# Notebook: a minibinder against a Crocosphaera WD-repeat protein

## Starting point

The target was a WD-repeat protein from Crocosphaera; the sequence used may be only one of its domains.

Target sequence: MGKTRLLNRVLAKVKEDKQDDCQIVILNWQNEFDSTTFNNYNEFLKNFCATSEKYLGLRNNLDTYWNNRGTPNNKTTGYFSQSLLTQIDRQLILVLEEMDLVFDYPLIATDFCGLLRGWHEESKRDKLWQKLSLVIVHSTDKYASLDITNSPLNNIGETISIEEFTRSEVDQIIQSYDLSLSNEQVENLIALVKGHPFLVNHALKKMAFQSMKLEEILAKADTKESIYRDHLLKLLNILQEKPPLKEAFKKVVTESAPVNLNAHISFKLESVGLIRINGDLAEPRSPLYRQYFAKNL

The binder was a 76-residue minibinder built largely from β-strands.

Starting design: MRRDDERVESIVLNLIDDDTGELVTVLVRIYLDRRGRIVRLILYFSDDNGFRVEGFAFPRSRRMQIIIIHRDRFFR

In silico complex, binder last:
């Protein structure tokens, strides 16, 4: 579990006393669930509770709650409120990774989201639920197909999108690599890649550890000799597999002015990081994407 | 707590992944309330193949917190 170990090292290095007062549990549906747990809502919830119990290292008493009368929601709520949350002294952050897999089962997804809304409402009256924070992680395509205005999580969840690095953050990364760049050099990098987390960091790593010159990196950025070649080919392949997205993005990168796109298409392209939306108008997220995709789509 | 009332700080860590031996650059964006307590963290992990984002919400309100992270699979 390299991802979990690395994450824990980072969290340990964060300088906040309250970081030591929380417990973080990452539940990945891909790793913990299969066809036997997705075959009905009761089994889904029982396995959700069992997995949470296992990762928290709690006393095994789930069967006590599951043998009682009540709906699966009542049993899960009872288990969390009367057993799981009472056994922990710290704040719990429960991360639900790959939530897309749950969305493949719409009835389960709808009922589960309704359960989470119920816990949010109960937290208004019961401070025990205030120990719990949920982080729901998903990919665009499946979440975007839900009616967000009627989603059970509408109005109670805060959505976070990928945001660009600021100039100050780029400067911090440069400093972390012991690089020395002039203001003009940093401006030239940002002019091509903006604050894109991968595009910025990838260039800086090549400079720091392979002694590449920034001017050469920028000059070759949209060519077959680019440090970005594999990244751009991966994006190209994804667009070629989705003709409506490909056609729309081709228009975006070939037009000099921002383009009006179908809202559904705009949402998908923005979510994959290819465009920036301003009002109803779309433009490429970075000049690198315009340069590369105008000639390769 | 509103985003307008939050202060944002960041730090950068460069770590070797023990399992792969690969250098991973981690930018930690820290959202703080007026009292200086962490209310949210966003972690950007970047390696030679792309980047990924992890997010955390800290219970600082009178309600259970729910954070929804849209993770673009093109960057994973």

Every structure and every binding outcome below was computed, and none has been tested by experiment.

The starting design met the target in two ways. Its fifth strand ran alongside target strands, with the backbones of Gln65, Ile67 and Ile69 hydrogen-bonded to target residues Leu134, Ile136 and His138, and that of Ile68 to target Glu158 and Ile160. Its other strands lay largely against target helices. There Val26, Leu43 and Phe45 met a greasy patch around target Leu6, Leu7 and Val10, while Arg29 paired with the acidic target residues Glu163 and Glu169. Each variant below was compared with the working design, meaning the best one so far.

## F56Y

The F56Y variant is thought to leave this binder just as able to bind the target, so the working design stayed as it was. Phe56, on strand 4, lay among target Leu7, Leu11, Ile24 and Val95. Tyr56 kept most of that company, giving up Leu11 and touching Ile93. The likely reason is that tyrosine kept the aromatic ring, and the site tolerated the added hydroxyl.

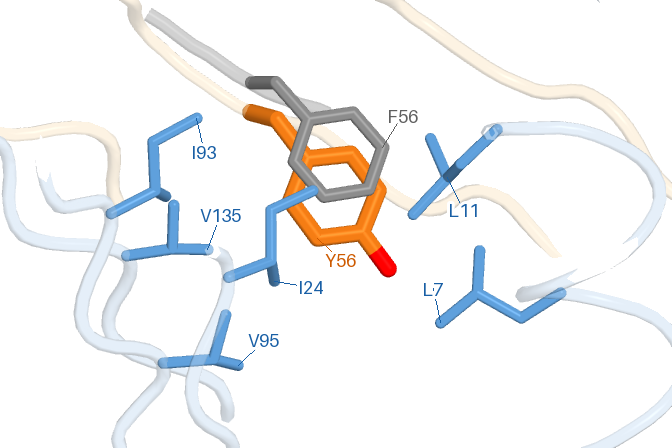
Close-up of F56Y near target Leu7, Leu11, Ile24, Ile93, Val95 and Val135, with the old side chain in gray, the new one in orange and the target's residues in blue. Dashes in these pictures mark polar contacts in a single prediction; some don't hold up in repeat predictions, and the text doesn't count them.

## I69F

Mutant I69F; the predicted target binding was enhanced, and the mutation was carried forward. Ile69 sat in the middle of strand 5, its side chain against target Val135 and its backbone bonded to target Ile136 and His138. Phe69 kept both backbone bonds, but its side chain now met target Val137 and Ile160. A larger, aromatic side chain probably covered more of this greasy surface.

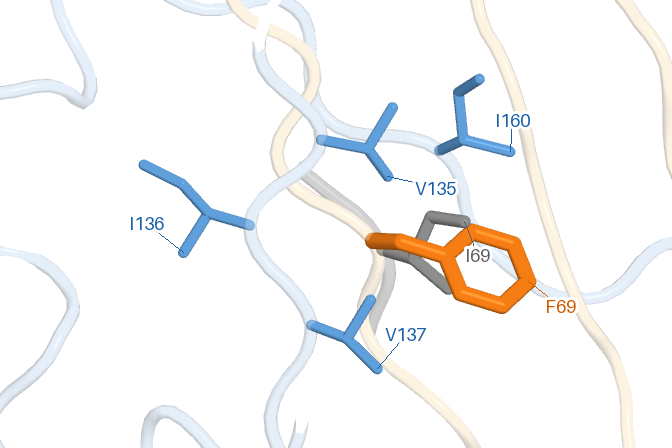
Close-up of I69F, with target Val135, Ile136, Val137 and Ile160.

## L41H and D72N

The way I see it, L41H with D72N is a large predicted loss for binding, and the working design was kept. Leu41, on strand 3, had rested against target Val14; His41 made only faint contact with target Leu11 and Val14. In the loop after strand 5, Asp72 had touched target Ser271, whereas Asn72 touched target Ile162. A polar histidine probably suited the greasy spot by Val14 poorly, but the two mutations came together and their effects can't be separated.

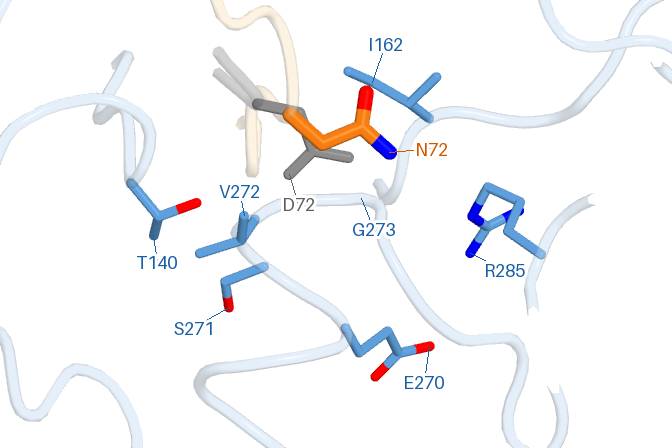
Close-up of D72N, with target Thr140, Ile162, Glu270, Ser271, Val272, Gly273 and Arg285.

## I67V and D72E

The modelled complex suggests that I67V with D72E, versus the working design, tightens binding to the target, and both mutations were carried forward. Ile67, on strand 5, had touched target Val135, Glu158 and Ile160. Val67 held on to Val135 and Ile160, let go of Glu158, and kept its backbone bonds to target Leu134 and Ile136. Glu72 had only a slight contact with target Ser271, less than Asp72 had. These contacts don't clearly explain the gain, and neither mutation can be credited alone.

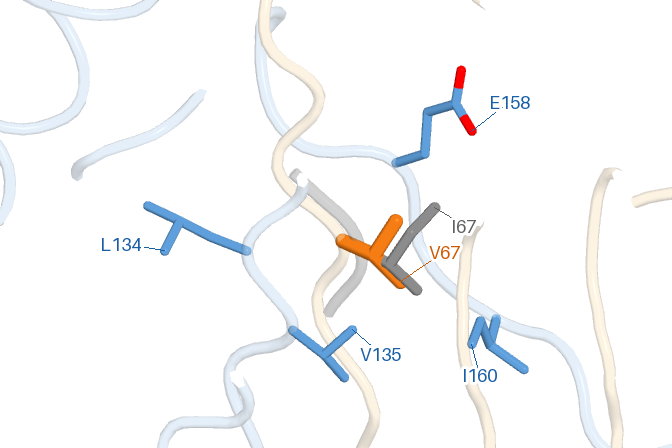
Close-up of I67V, with target Leu134, Val135, Glu158 and Ile160.

## E54Y and R62E

The E54Y and R62E variant is thought to leave this binder less able to bind the target, so neither mutation was kept. Glu54, on strand 4, touched target Leu7 and sat near the like-charged target Glu97. Tyr54 still touched Leu7 and no longer carried the clashing charge. Residue 62, in a loop, kept its backbone bond to target Gln130 as either arginine or glutamate. The local contacts don't explain the loss; if anything, easing the repulsion at position 54 might have been expected to help.

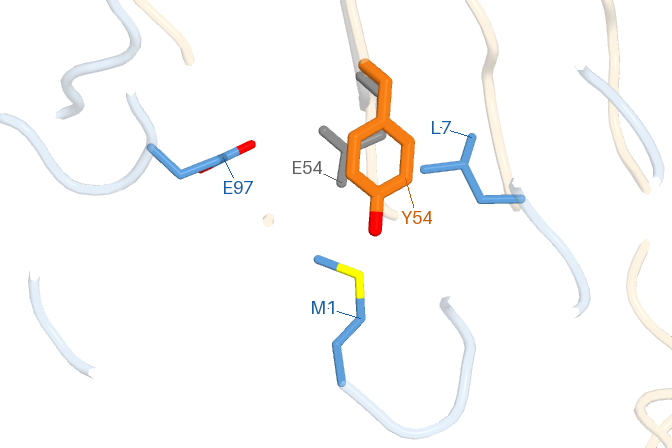
Close-up of E54Y, with target Met1, Leu7 and Glu97.

## L23Q and R29E

Mutant L23Q with R29E; the predicted target binding was greatly diminished, and the working design stood. Both positions are on strand 2. Gln23 kept Leu23's contact with target Phe209 and its backbone bond to target Lys205. Arg29 had formed a salt bridge with target Glu169, and its side chain had bonded to the backbone of target Glu164. Glu29 lost both and faced Glu169 with the same charge, and the binder's modelled position shifted. Charge repulsion is the likelier cause, though L23Q may have contributed.

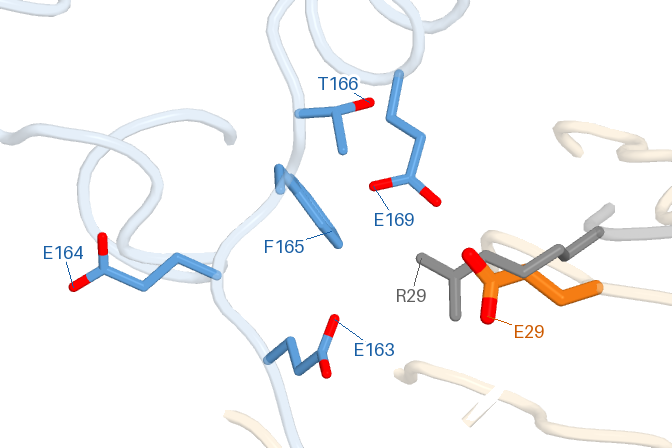
Close-up of R29E, with target Glu163, Glu164, Phe165, Thr166 and Glu169.

## I42G and R76K

The way I see it, I42G with R76K is a large predicted loss for binding, and neither mutation was adopted. Ile42, on strand 3, had rested against target Ile160; Gly42, with no side chain to offer, had no lasting contact with the target. At the chain's end, Arg76 had no steady partner, and Lys76 only grazed target Lys234, Leu235, Ile238 and Val272. The lost greasy contact at position 42 probably mattered, but the pair doesn't prove it.

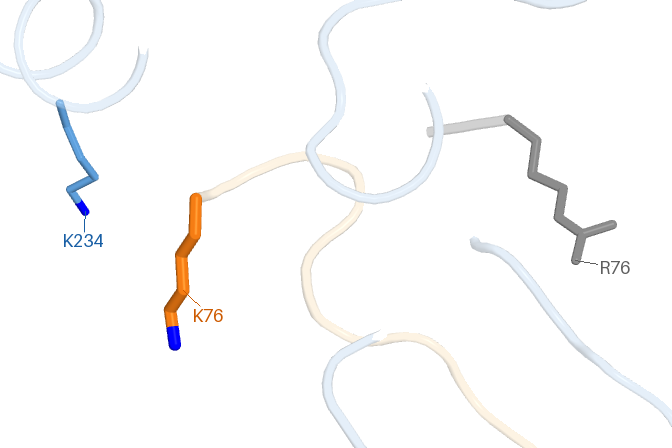
Close-up of R76K near target Lys234, with the old binder laid onto the new pose.

## F58L and R63I

The modelled complex suggests that F58L with R63I, versus the working design, greatly loosens binding to the target, so the working design was retained. In the loop after strand 4, Phe58 had touched target Asp20, Cys22 and Ile93; Leu58 kept only the last two. Arg63 had hydrogen-bonded to target His120 and lain along target Lys124, despite their like charges. Ile63 kept only the Lys124 contact. Losing a polar partner and an aromatic ring may both have hurt, in shares that can't be told apart.

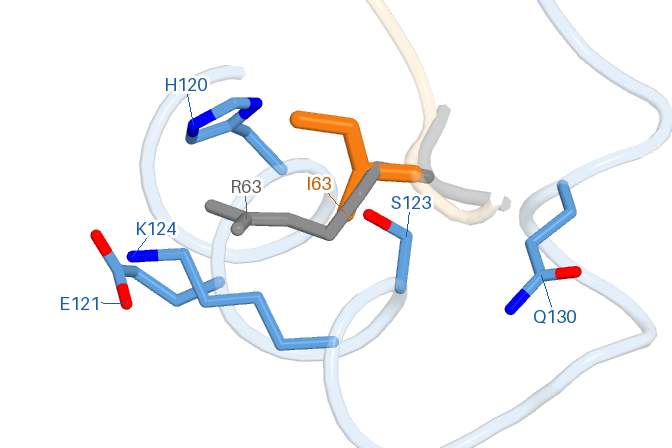
Close-up of R63I, with target His120, Glu121, Ser123, Lys124 and Gln130.

## L13Y

The L13Y variant is thought to leave this binder just as able to bind the target, and the working design was unchanged. Leu13, on strand 1, lay against target Val10 and Lys13, and Tyr13 touched the same two residues. The site apparently accepts either a greasy side chain or a larger aromatic one with a hydroxyl.

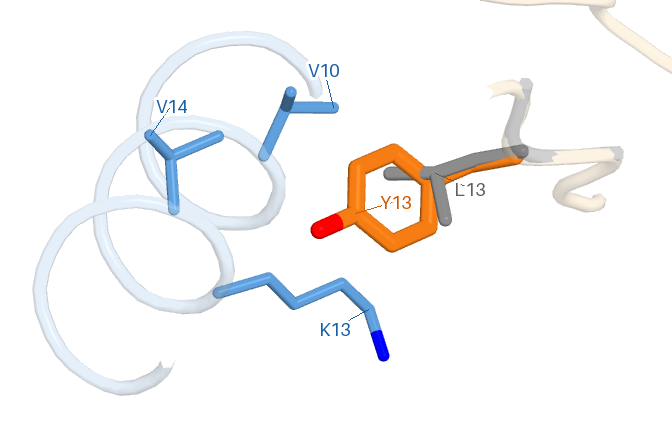
Close-up of L13Y, with target Val10, Lys13 and Val14.

## L32D and L41V

Mutant L32D with L41V; the predicted target binding was greatly diminished, and the working design was kept. Leu32, on strand 2, had lain against target Lys18, and Asp32 formed a salt bridge with that lysine. On strand 3, Val41 reached target Val14 only weakly, where Leu41 had made firm contact. The new salt bridge evidently did not rescue the pair. Valine's shorter side chain may have been part of the problem, but L32D can't be cleared.

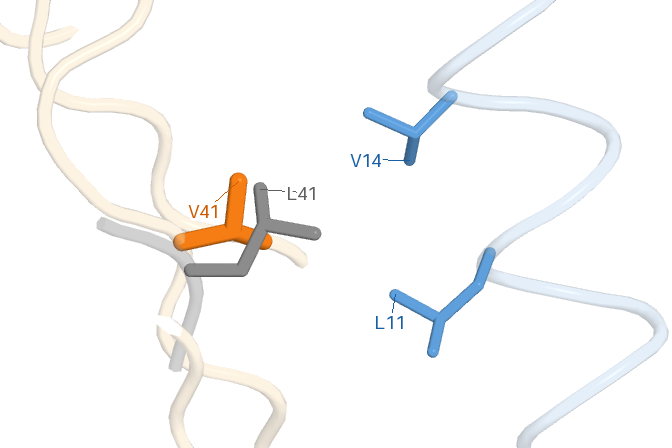
Close-up of L41V, with target Leu11 and Val14.

## M1W and F69Y

The way I see it, M1W with F69Y is a large predicted loss for binding, and neither mutation was taken up. Met1 had only brushed target Thr159, Ser161 and Glu163; Trp1 settled against target Glu158. Tyr69 kept Phe69's backbone bonds and its contacts with target Val137 and Ile160, but lost target Ile162. A hydroxyl may be unwelcome among these greasy residues, though M1W could equally be to blame.

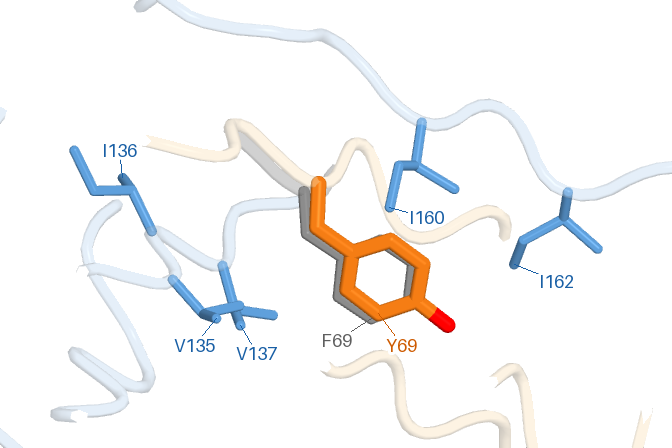
Close-up of F69Y, with target Val135, Ile136, Val137, Ile160 and Ile162.

## T25V

The modelled complex suggests that T25V, versus the working design, loosens binding to the target, so Thr25 stayed. On strand 2, Thr25 had hydrogen-bonded to target Tyr177 and touched target Asn201. Val25 is similar in size but cannot make that side-chain bond; it rested on target Ser176 and Tyr177 instead. The lost hydrogen bond is the likely reason.

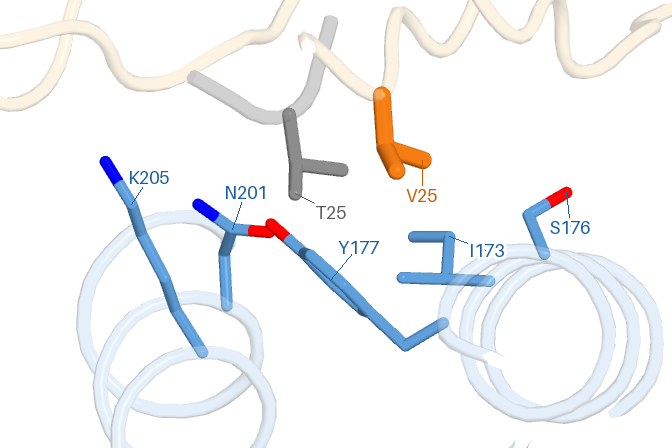
Close-up of T25V, with target Ile173, Ser176, Tyr177, Asn201 and Lys205.

## H70S

The H70S variant is thought to leave this binder less able to bind the target, and the working design was kept. His70, near the end of strand 5, lay against target His138. Ser70 still touched that residue, but it is much smaller and has no ring, so it probably covered His138 less well.

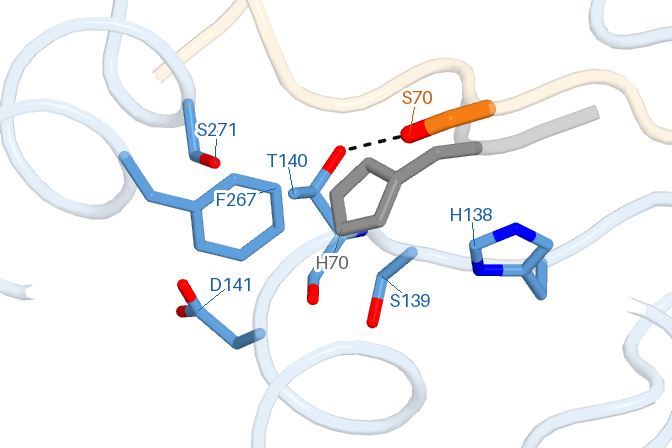
Close-up of H70S, with target His138, Ser139, Thr140, Asp141, Phe267 and Ser271.

## L27V

Mutant L27V; the predicted target binding was diminished, and Leu27 was retained. Leu27, on strand 2, touched target Phe165, Glu169 and Ile173, and Val27 touched the same three. Valine is one carbon shorter, so it probably filled the space less fully.

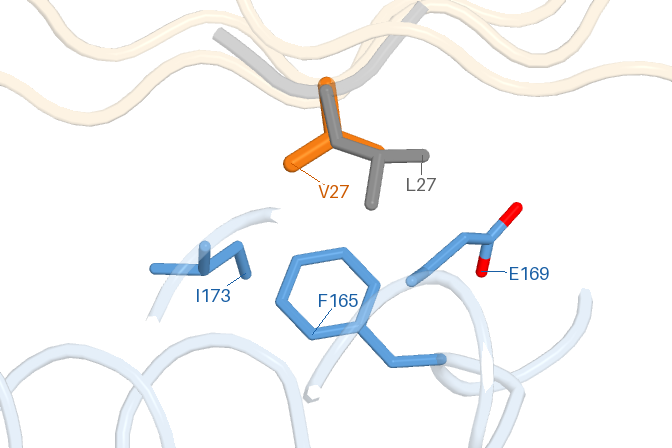
Close-up of L27V, with target Phe165, Glu169 and Ile173.

## The final design

The best design overall was the one carrying I69F, I67V and D72E, and it was predicted to bind better than the start.

Final design: MRRDDERVESIVLNLIDDDTGELVTVLVRIYLDRRGRIVRLILYFSDDNGFRVEGFAFPRSRRMQIVIFHRERFFR

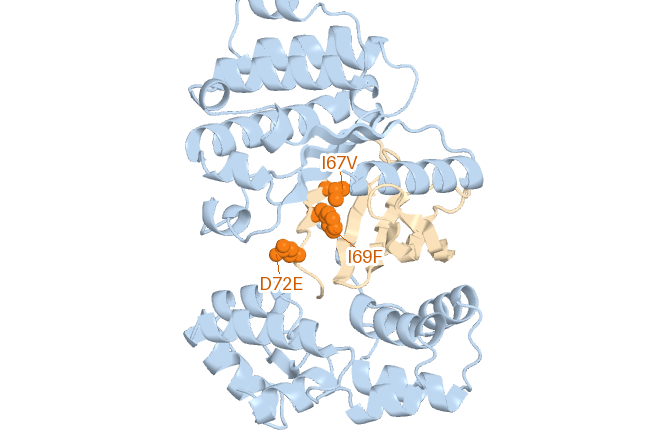
The whole final complex, with the target in pale blue, the binder in pale orange and the side chains that differ from the start as orange spheres.

## What this target wants from a binder

The predictions favor a binder strand that pairs, backbone to backbone, with target residues 134 to 138 and with Glu158 and Ile160. On that strand, position 69 wants a large greasy side chain: phenylalanine was favored over isoleucine, while tyrosine lost out only alongside M1W. Valine at position 67 arrived with a gain shared with D72E, and histidine at 70 was favored over serine.

Against the helices, the predictions favor leucine at 27 and threonine at 25, where a hydrogen bond to target Tyr177 seems to count. Positions 13 and 56 are more forgiving, as each accepted tyrosine. Leucine at 41 and isoleucine at 42 look worth keeping for their greasy contacts, and so does arginine at 29, which faces target glutamates. Phe58 and Arg63 also look worth keeping, although all five of these rest on paired mutations.

What to avoid, on the same evidence, is negative charge facing target Glu169, trimmed side chains where the target is greasy, and the loss of a hydrogen bond without a replacement. A new salt bridge is no guarantee either: the one to target Lys18 came with a large predicted loss, though L41V was present too.